# A nanobody against the ribonuclease VapC

A valine in one loop of the target, the ribonuclease VapC from Acidobacteriota, was the landmark of this site, with side chains from the nanobody's framework and every CDR gathered around it. All structures here were computed, and every statement about binding came from a prediction, not a measurement.

Target: MILPDVNILLYAHDENSEFHAVASAWLKSVLSTEQVFFSWHTITGFLRIITNHRVSANPLTIVQAVEIVESWLEPDNSHLISLEKKNWPLFSAMLTDGQASGNLVMDAHLAAMAASSGAILASTDRDFLRFSGIKVINPIKDVN

Starting nanobody: EVQLVESGGGLVQAGGSLRLSCVASGISVRDNVMAWYRQPPGNERDWVATIMPGAIFYADSVKGRFTVSRDNAKNTLYLQMNSLEPEDTATYYCWDLESEIWGQGTLVTVSS

The predicted pose of the binder on its target:
Amino acid sequence: MILPDVNILLYAHDENSEFHAVASAWLKSVLSTEQVFFSWHTITGFLRIITNHRVSANPLTIVQAVEIVESWLEPDNSHLISLEKKNWPLFSAMLTDGQASGNLVMDAHLAAMAASSGAILASTDRDFLRFSGIKVINPIKDVN
Amino acid sequence: EVQLVESGGGLVQAGGSLRLSCVASGISVRDNVMAWYRQPPGNERDWVATIMPGAIFYADSVKGRFTVSRDNAKNTLYLQMNSLEPEDTATYYCWDLESEIWGQGTLVTVSS
């Protein structure tokens, strides 16, 4: 069970990145062989960044970005999940124990999603090391 | 209040190197999506690079020559520019996605 972070998903869809080939191949493999979990926050983060003309030279149109997200959610082994009210104690512990304030709140949310689902969090961000009780892999770094 | 202050620009010979700094206040460089832009004389601002937690993206024109980094303790974003060419002459700006604030810019002039 895998929960991809937004950074891997961005690399997988930026053809000009040096990590594109590795990230794209990894995502395709995971979508065909694993139970894959997406959070609404990861999806909205992807859509916001990949369509923003100020964060890349060649932003996607919203139509193109929606088609990509649809391709992630089409497989039967792909799941769009969210935290429920019963998960508040888990999420609040991630926030306080990880000292996750400001924009790190989104990282704590993703960590709580991984913990509640039993998924391995796939990310290139070392800040996830601040959260206990989750497994984190780096698909870009771990390939080498 | 968010403020971004660029520095480190100057005159450099072609083939030379410079490191630009963007000191941030009111936001965390560690946590935000930030970018470097440049505006050549008499032209529009061009995207140079974007950095976010766990990811860095470069324009094709600067790949292999420019490197973005950050120092979280100093809340500072850097642009290391190597193998500079006259076409790199521009005012360089840093920018933050959340605030949409631009810095004042720092001028880089590359002479042949």

Numbering ran sequentially along each chain, not by an antibody scheme. The landmark, target Val55, lay against binder Val33, Trp47, Thr50 and Trp95. CDR2 ran past target Asn7, Tyr11 and Thr124, CDR1 faced target Asn103 and Leu104, and CDR3 met target Arg48. Each trial edited the working design, the best nanobody so far.

## CDR1 and the neighbouring CDR2 turn

Trial 1 made D31G, removing an aspartate that rested on target Asn103 and Leu104, near the like charge of target Asp127. Predicted affinity rose, and the edit was kept. Gly31 only grazed target Asn103, and binder Asn32 lost its hydrogen bond there, but binder Arg30 gained a backbone hydrogen bond to that residue and a salt bridge to target Asp127. Removing the acid probably eased repulsion and let the loop resettle.

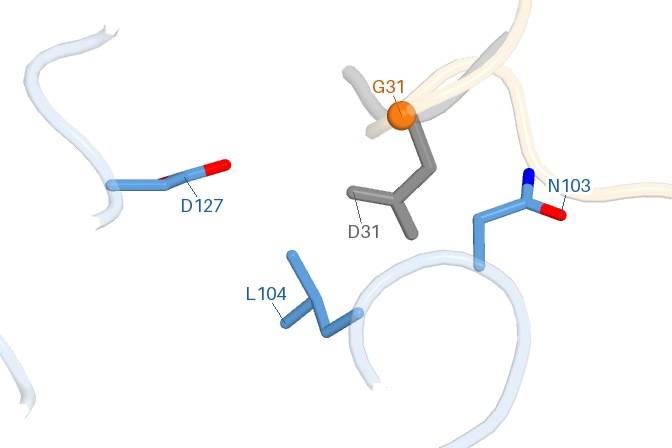
D31G beside target Asn103, Leu104 and Asp127, with the old side chain gray, the new one orange and target residues blue. Only one of the repeated predictions is pictured each time, with dashes for its possible hydrogen bonds; the text goes by what most predictions agree on, which may be fewer bonds.

Trial 2 paired R30S with G54R. Besides its new bonds, Arg30 touched target Leu104 and lay near the like charge of target Arg130; Gly54 made a backbone hydrogen bond to target Thr124. Predicted affinity fell sharply. No reliable binding arrangement emerged, so the cause was uncertain: perhaps the lost salt bridge, perhaps crowding where glycine had been.

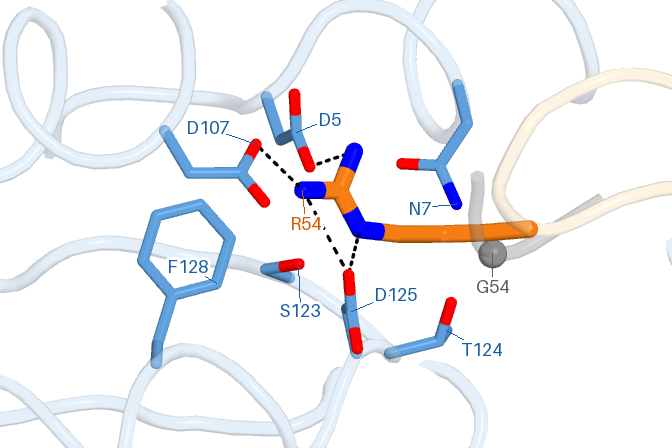
G54R among target Asn7, Asp107, Thr124 and Asp125.

Trial 3 combined R30Y, G31Y, N32S and I56G. Arg30 paired with target Asp127, Gly31 and Asn32 brushed target Asn103, and the Ile56 backbone bonded to target Tyr11. A large fall in predicted affinity followed, and the nanobody could not be placed with confidence. Replacing consecutive residues may have reshaped CDR1, though no single edit could be blamed.

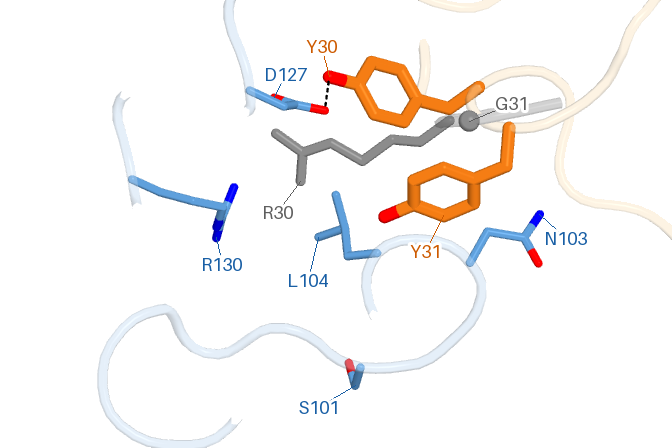
R30Y and G31Y near target Asn103, Leu104, Asp127 and Arg130.

Trial 4 made R30Y alone, replacing the arginine beside target Leu104, Asp127 and Arg130. Predicted affinity held about level, and the working design kept arginine. Tyr30 preserved the backbone bond and packing, and hydrogen-bonded to target Asp127 and Arg130. These bonds and the relief of repulsion plausibly offset the lost salt bridge. Tyr30 by itself therefore did not explain trial 3.

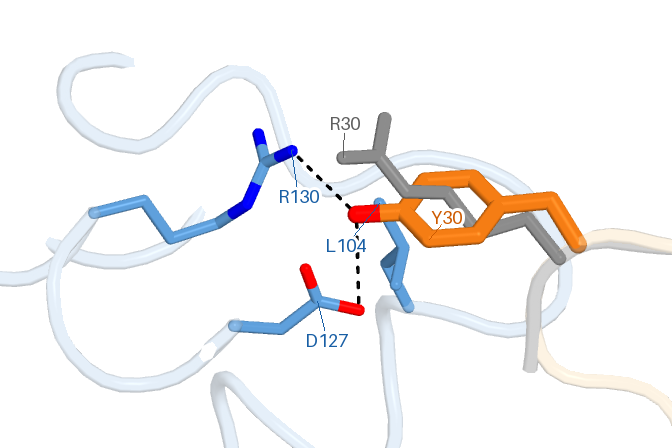
R30Y against target Leu104, Asp127 and Arg130.

## CDR2 and the contacts flanking it

Trial 5 introduced G54L and A55V, where Gly54 bonded to target Thr124 and Ala55 leaned on target Tyr11. Predicted affinity fell far below that of the working design. The complex was too uncertain to read, but a close-fitting turn may have lacked room for branched side chains, or needed the backbone angles that glycine allows.

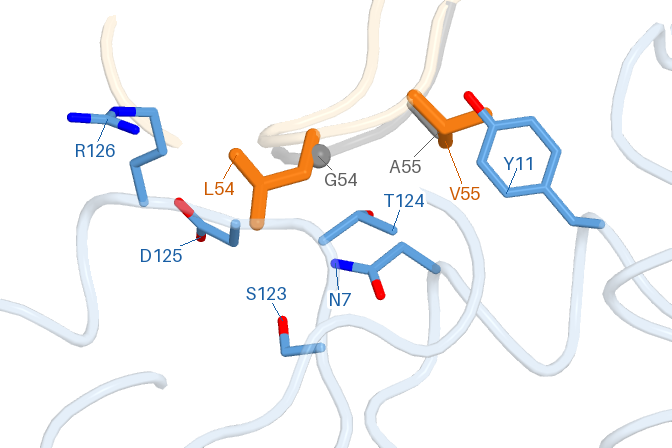
G54L and A55V laid onto the working design's pose, near target Asn7, Tyr11 and Thr124.

Trial 6 brought together S28M, G31L, I56L and F57Y. Ser28 and Gly31 lightly touched target Asn103, Ile56 bonded to target Tyr11, and Phe57 lay against target Tyr11, Asp14 and Ser17. The result was a steep fall in predicted affinity, with no dependable pose. Bulk at position 31 or an added hydroxyl on the packed ring could have been responsible.

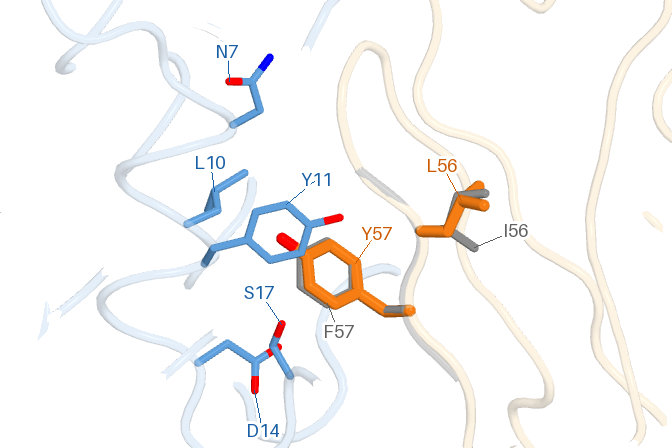
F57Y and I56L overlaid on the working design's pose, beside target Leu10, Tyr11 and Asp14.

Trial 7 made R30E and L97Q, changing the partner of target Asp127 and a CDR3 leucine resting on target Arg48. Predicted affinity fell heavily, leaving no trustworthy contacts to inspect. Glutamate might have repelled target Asp127, while glutamine would have offered a less hydrophobic packing surface.

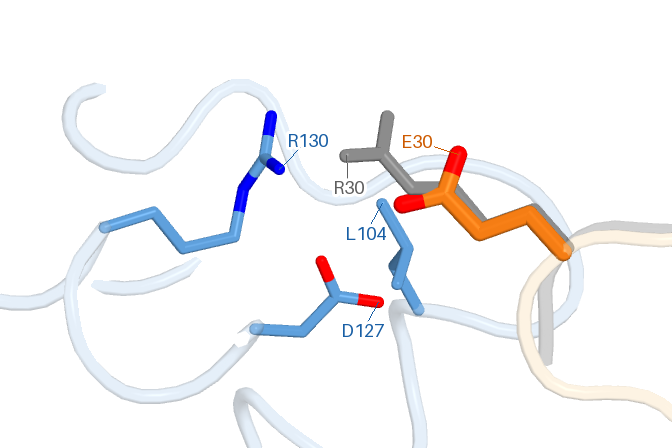
R30E placed on the working design's pose, with target Leu104, Asp127 and Arg130.

Trial 8 tested I56L, at the residue whose backbone bonded to target Tyr11. Predicted affinity was essentially unchanged, and isoleucine stayed. Leu56 made the same bond, as expected of a main-chain contact, which suggested that this edit alone had not caused the fall in trial 6.

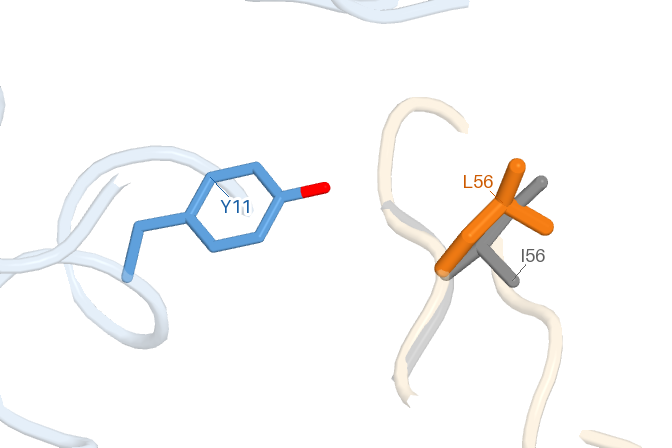
I56L next to target Tyr11.

## The target's Val55 loop and aspartate cluster

Trial 9 combined T50E, A55I, W95Q and L97D. Thr50 touched target Val55 and hydrogen-bonded to its backbone, Ala55 met target Tyr11, Trp95 covered target Arg54 and Val55, and Leu97 met target Arg48. Predicted affinity fell a long way, and no convincing complex formed in the model. Placing charged and polar groups around a hydrophobic valine was one likely cost.

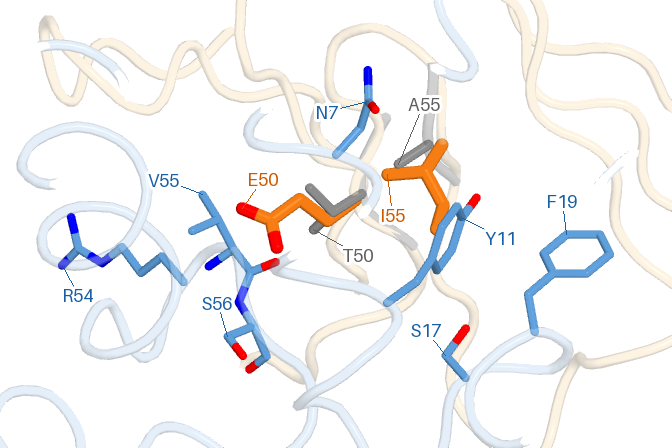
A55I and T50E laid onto the working design's pose, near target Tyr11, Arg54 and Val55.

Trial 10 made T50M and P53K. Thr50 sat against target Val55, while Pro53 touched target Asp125 and bonded through its backbone to target Asn7. Predicted affinity rose, and both edits entered the working design. Lys53 kept the backbone bond and formed salt bridges with target Asp107, Asp125 and Asp127. Met50 lost threonine's hydrogen bond but retained the packing. Elsewhere, binder Asn32 regained its bond to target Asn103, and binder Met52 reached target Asn7. A positive charge among clustered acids was an appealing explanation, although neither edit was tested alone.

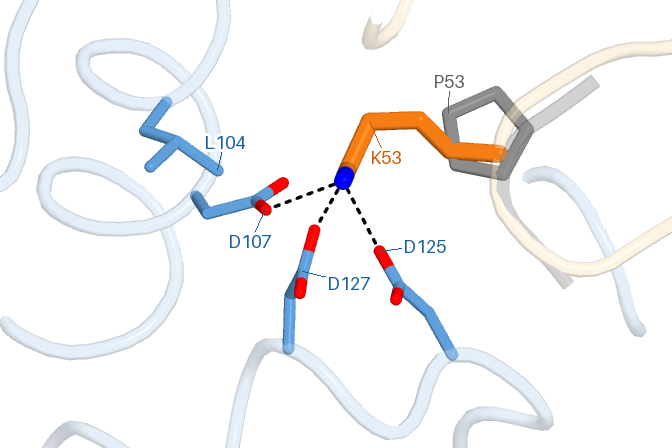
P53K with target Asp107, Asp125 and Asp127.

Trial 11 introduced V33I, I56L, F57Y and E98H. Val33 touched target Val55, Ile56 bonded to target Tyr11, and Phe57 rested on target Leu10, Tyr11 and Asp14. Glu98, initially paired with target Arg48, by then had no consistent partner. The fall in predicted affinity was large, and the pose was unresolved. F57Y had also appeared in trial 6, making it a suspect without isolating it.

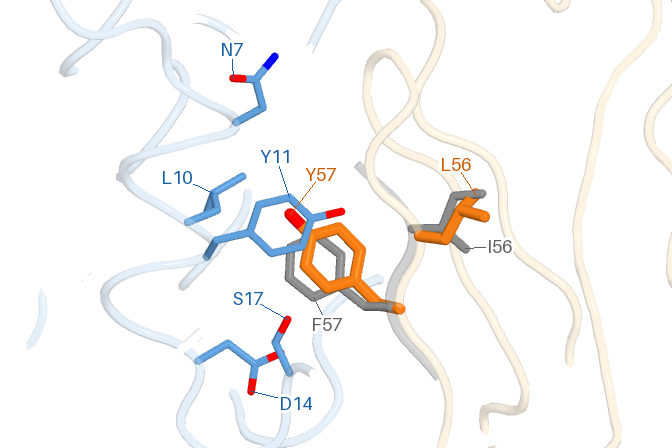
F57Y and I56L superimposed on the working design's pose, by target Leu10, Tyr11 and Asp14.

Trial 12 made I56T, putting a smaller, polar side chain on the backbone that bonded to target Tyr11. Predicted affinity scarcely moved, and the edit was not adopted. The bond persisted with threonine as with leucine, so this side chain seemed to contribute little.

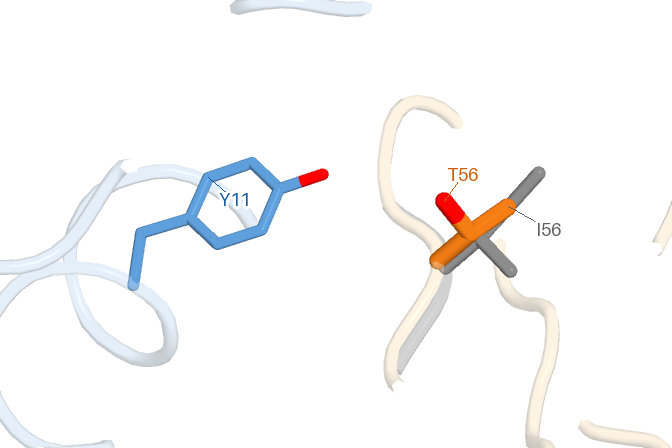
I56T next to target Tyr11.

Trial 13 paired V33F, at a contact with target Val55, with G54W, at the backbone bond to target Thr124. Predicted affinity fell steeply, with no credible placement of the nanobody. Either aromatic ring could have overfilled its space. Every variant replacing Gly54 had fared badly, though each carried another edit too.

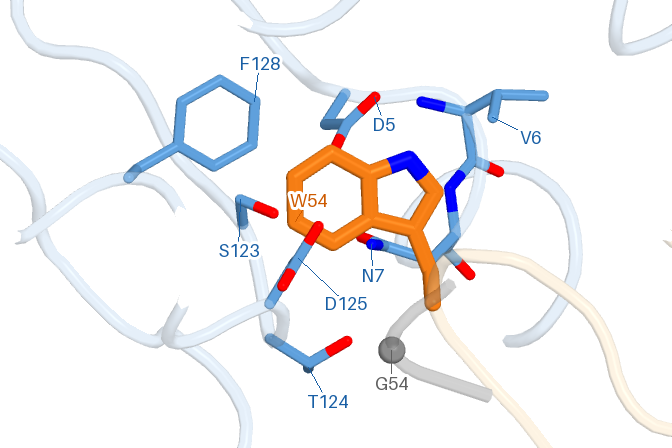
G54W laid onto the working design's pose, among target Asn7, Thr124 and Asp125.

## Around target Asn103, Asp127 and Arg48

Trial 14 combined S28T, R30Y, I56T and E98D. Ser28 skimmed target Asn103, Arg30 paired with target Asp127, Ile56 bonded to target Tyr11, and Glu98 lacked a stable contact. Predicted affinity rose, and all four edits were carried forward. Asp98 formed a salt bridge with target Arg48. Tyr30 kept the backbone bond to target Asn103, lay against target Leu104 and hydrogen-bonded to target Asp127, while Thr28 and Thr56 behaved like their predecessors. Because R30Y and I56T had each been neutral earlier, the new salt bridge was a plausible contributor, but the gain belonged to the combination.

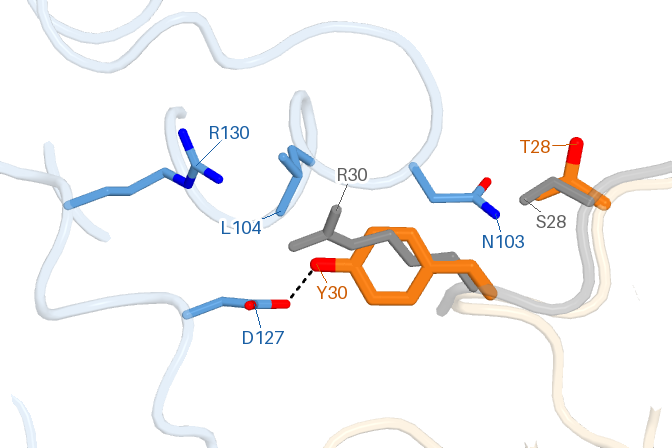
R30Y and S28T near target Asn103, Leu104 and Asp127.

Trial 15 made G31D and K53R. Gly31 just reached target Asn103, and Lys53 bridged the target's aspartate cluster. Predicted affinity fell, and neither edit was kept. Arg53 preserved the salt bridges, whereas Asp31 pressed against target Asn103, and binder Tyr30 lost both its backbone bond there and its packing with target Leu104. Together with trial 1, this pointed to Asp31 disturbing CDR1, although a cost from arginine could not be excluded.

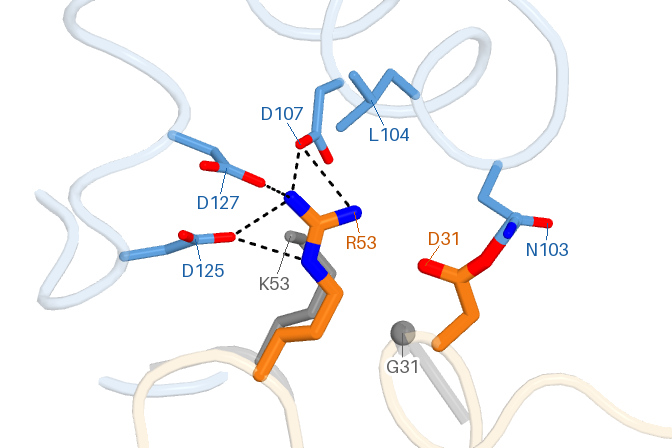
K53R and G31D with target Asn103, Leu104, Asp107, Asp125 and Asp127.

## The whole interface

The best design came from trial 14. It carried S28T, R30Y, D31G, T50M, P53K, I56T and E98D, and its predicted affinity stood far above that of the start, with a confidently modelled interface.

Final nanobody: EVQLVESGGGLVQAGGSLRLSCVASGITVYGNVMAWYRQPPGNERDWVAMIMKGATFYADSVKGRFTVSRDNAKNTLYLQMNSLEPEDTATYYCWDLDSEIWGQGTLVTVSS

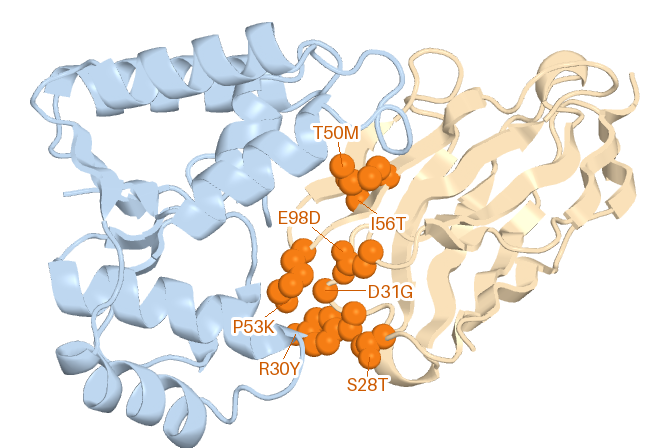
The final complex, with the target pale blue, the binder pale orange and side chains that differ from the start as orange spheres.

The predictions favored hydrophobic packing around target Val55, supplied by binder Val33, Trp47, Met50 and Trp95, with binder Tyr37 hydrogen-bonding to the adjacent backbone. In CDR2 they favored a positive Lys53 facing the target's aspartates, small Gly54 and Ala55, and nonpolar Met52 and Phe57 against the target helix bearing Leu10 and Tyr11. Binder position 56 worked through its backbone and accepted isoleucine, leucine or threonine. CDR1 did best with glycine at 31 and tyrosine or arginine at 30, and CDR3 with Leu97 and Asp98 beside target Arg48.

The predictions argued against an acid at binder position 31. Less certainly, because those edits came in groups, they also disfavored bulk at 31, 33, 54 or 55, tyrosine at 57, acids at 30 or 50, and polar replacements for Trp95 or Leu97.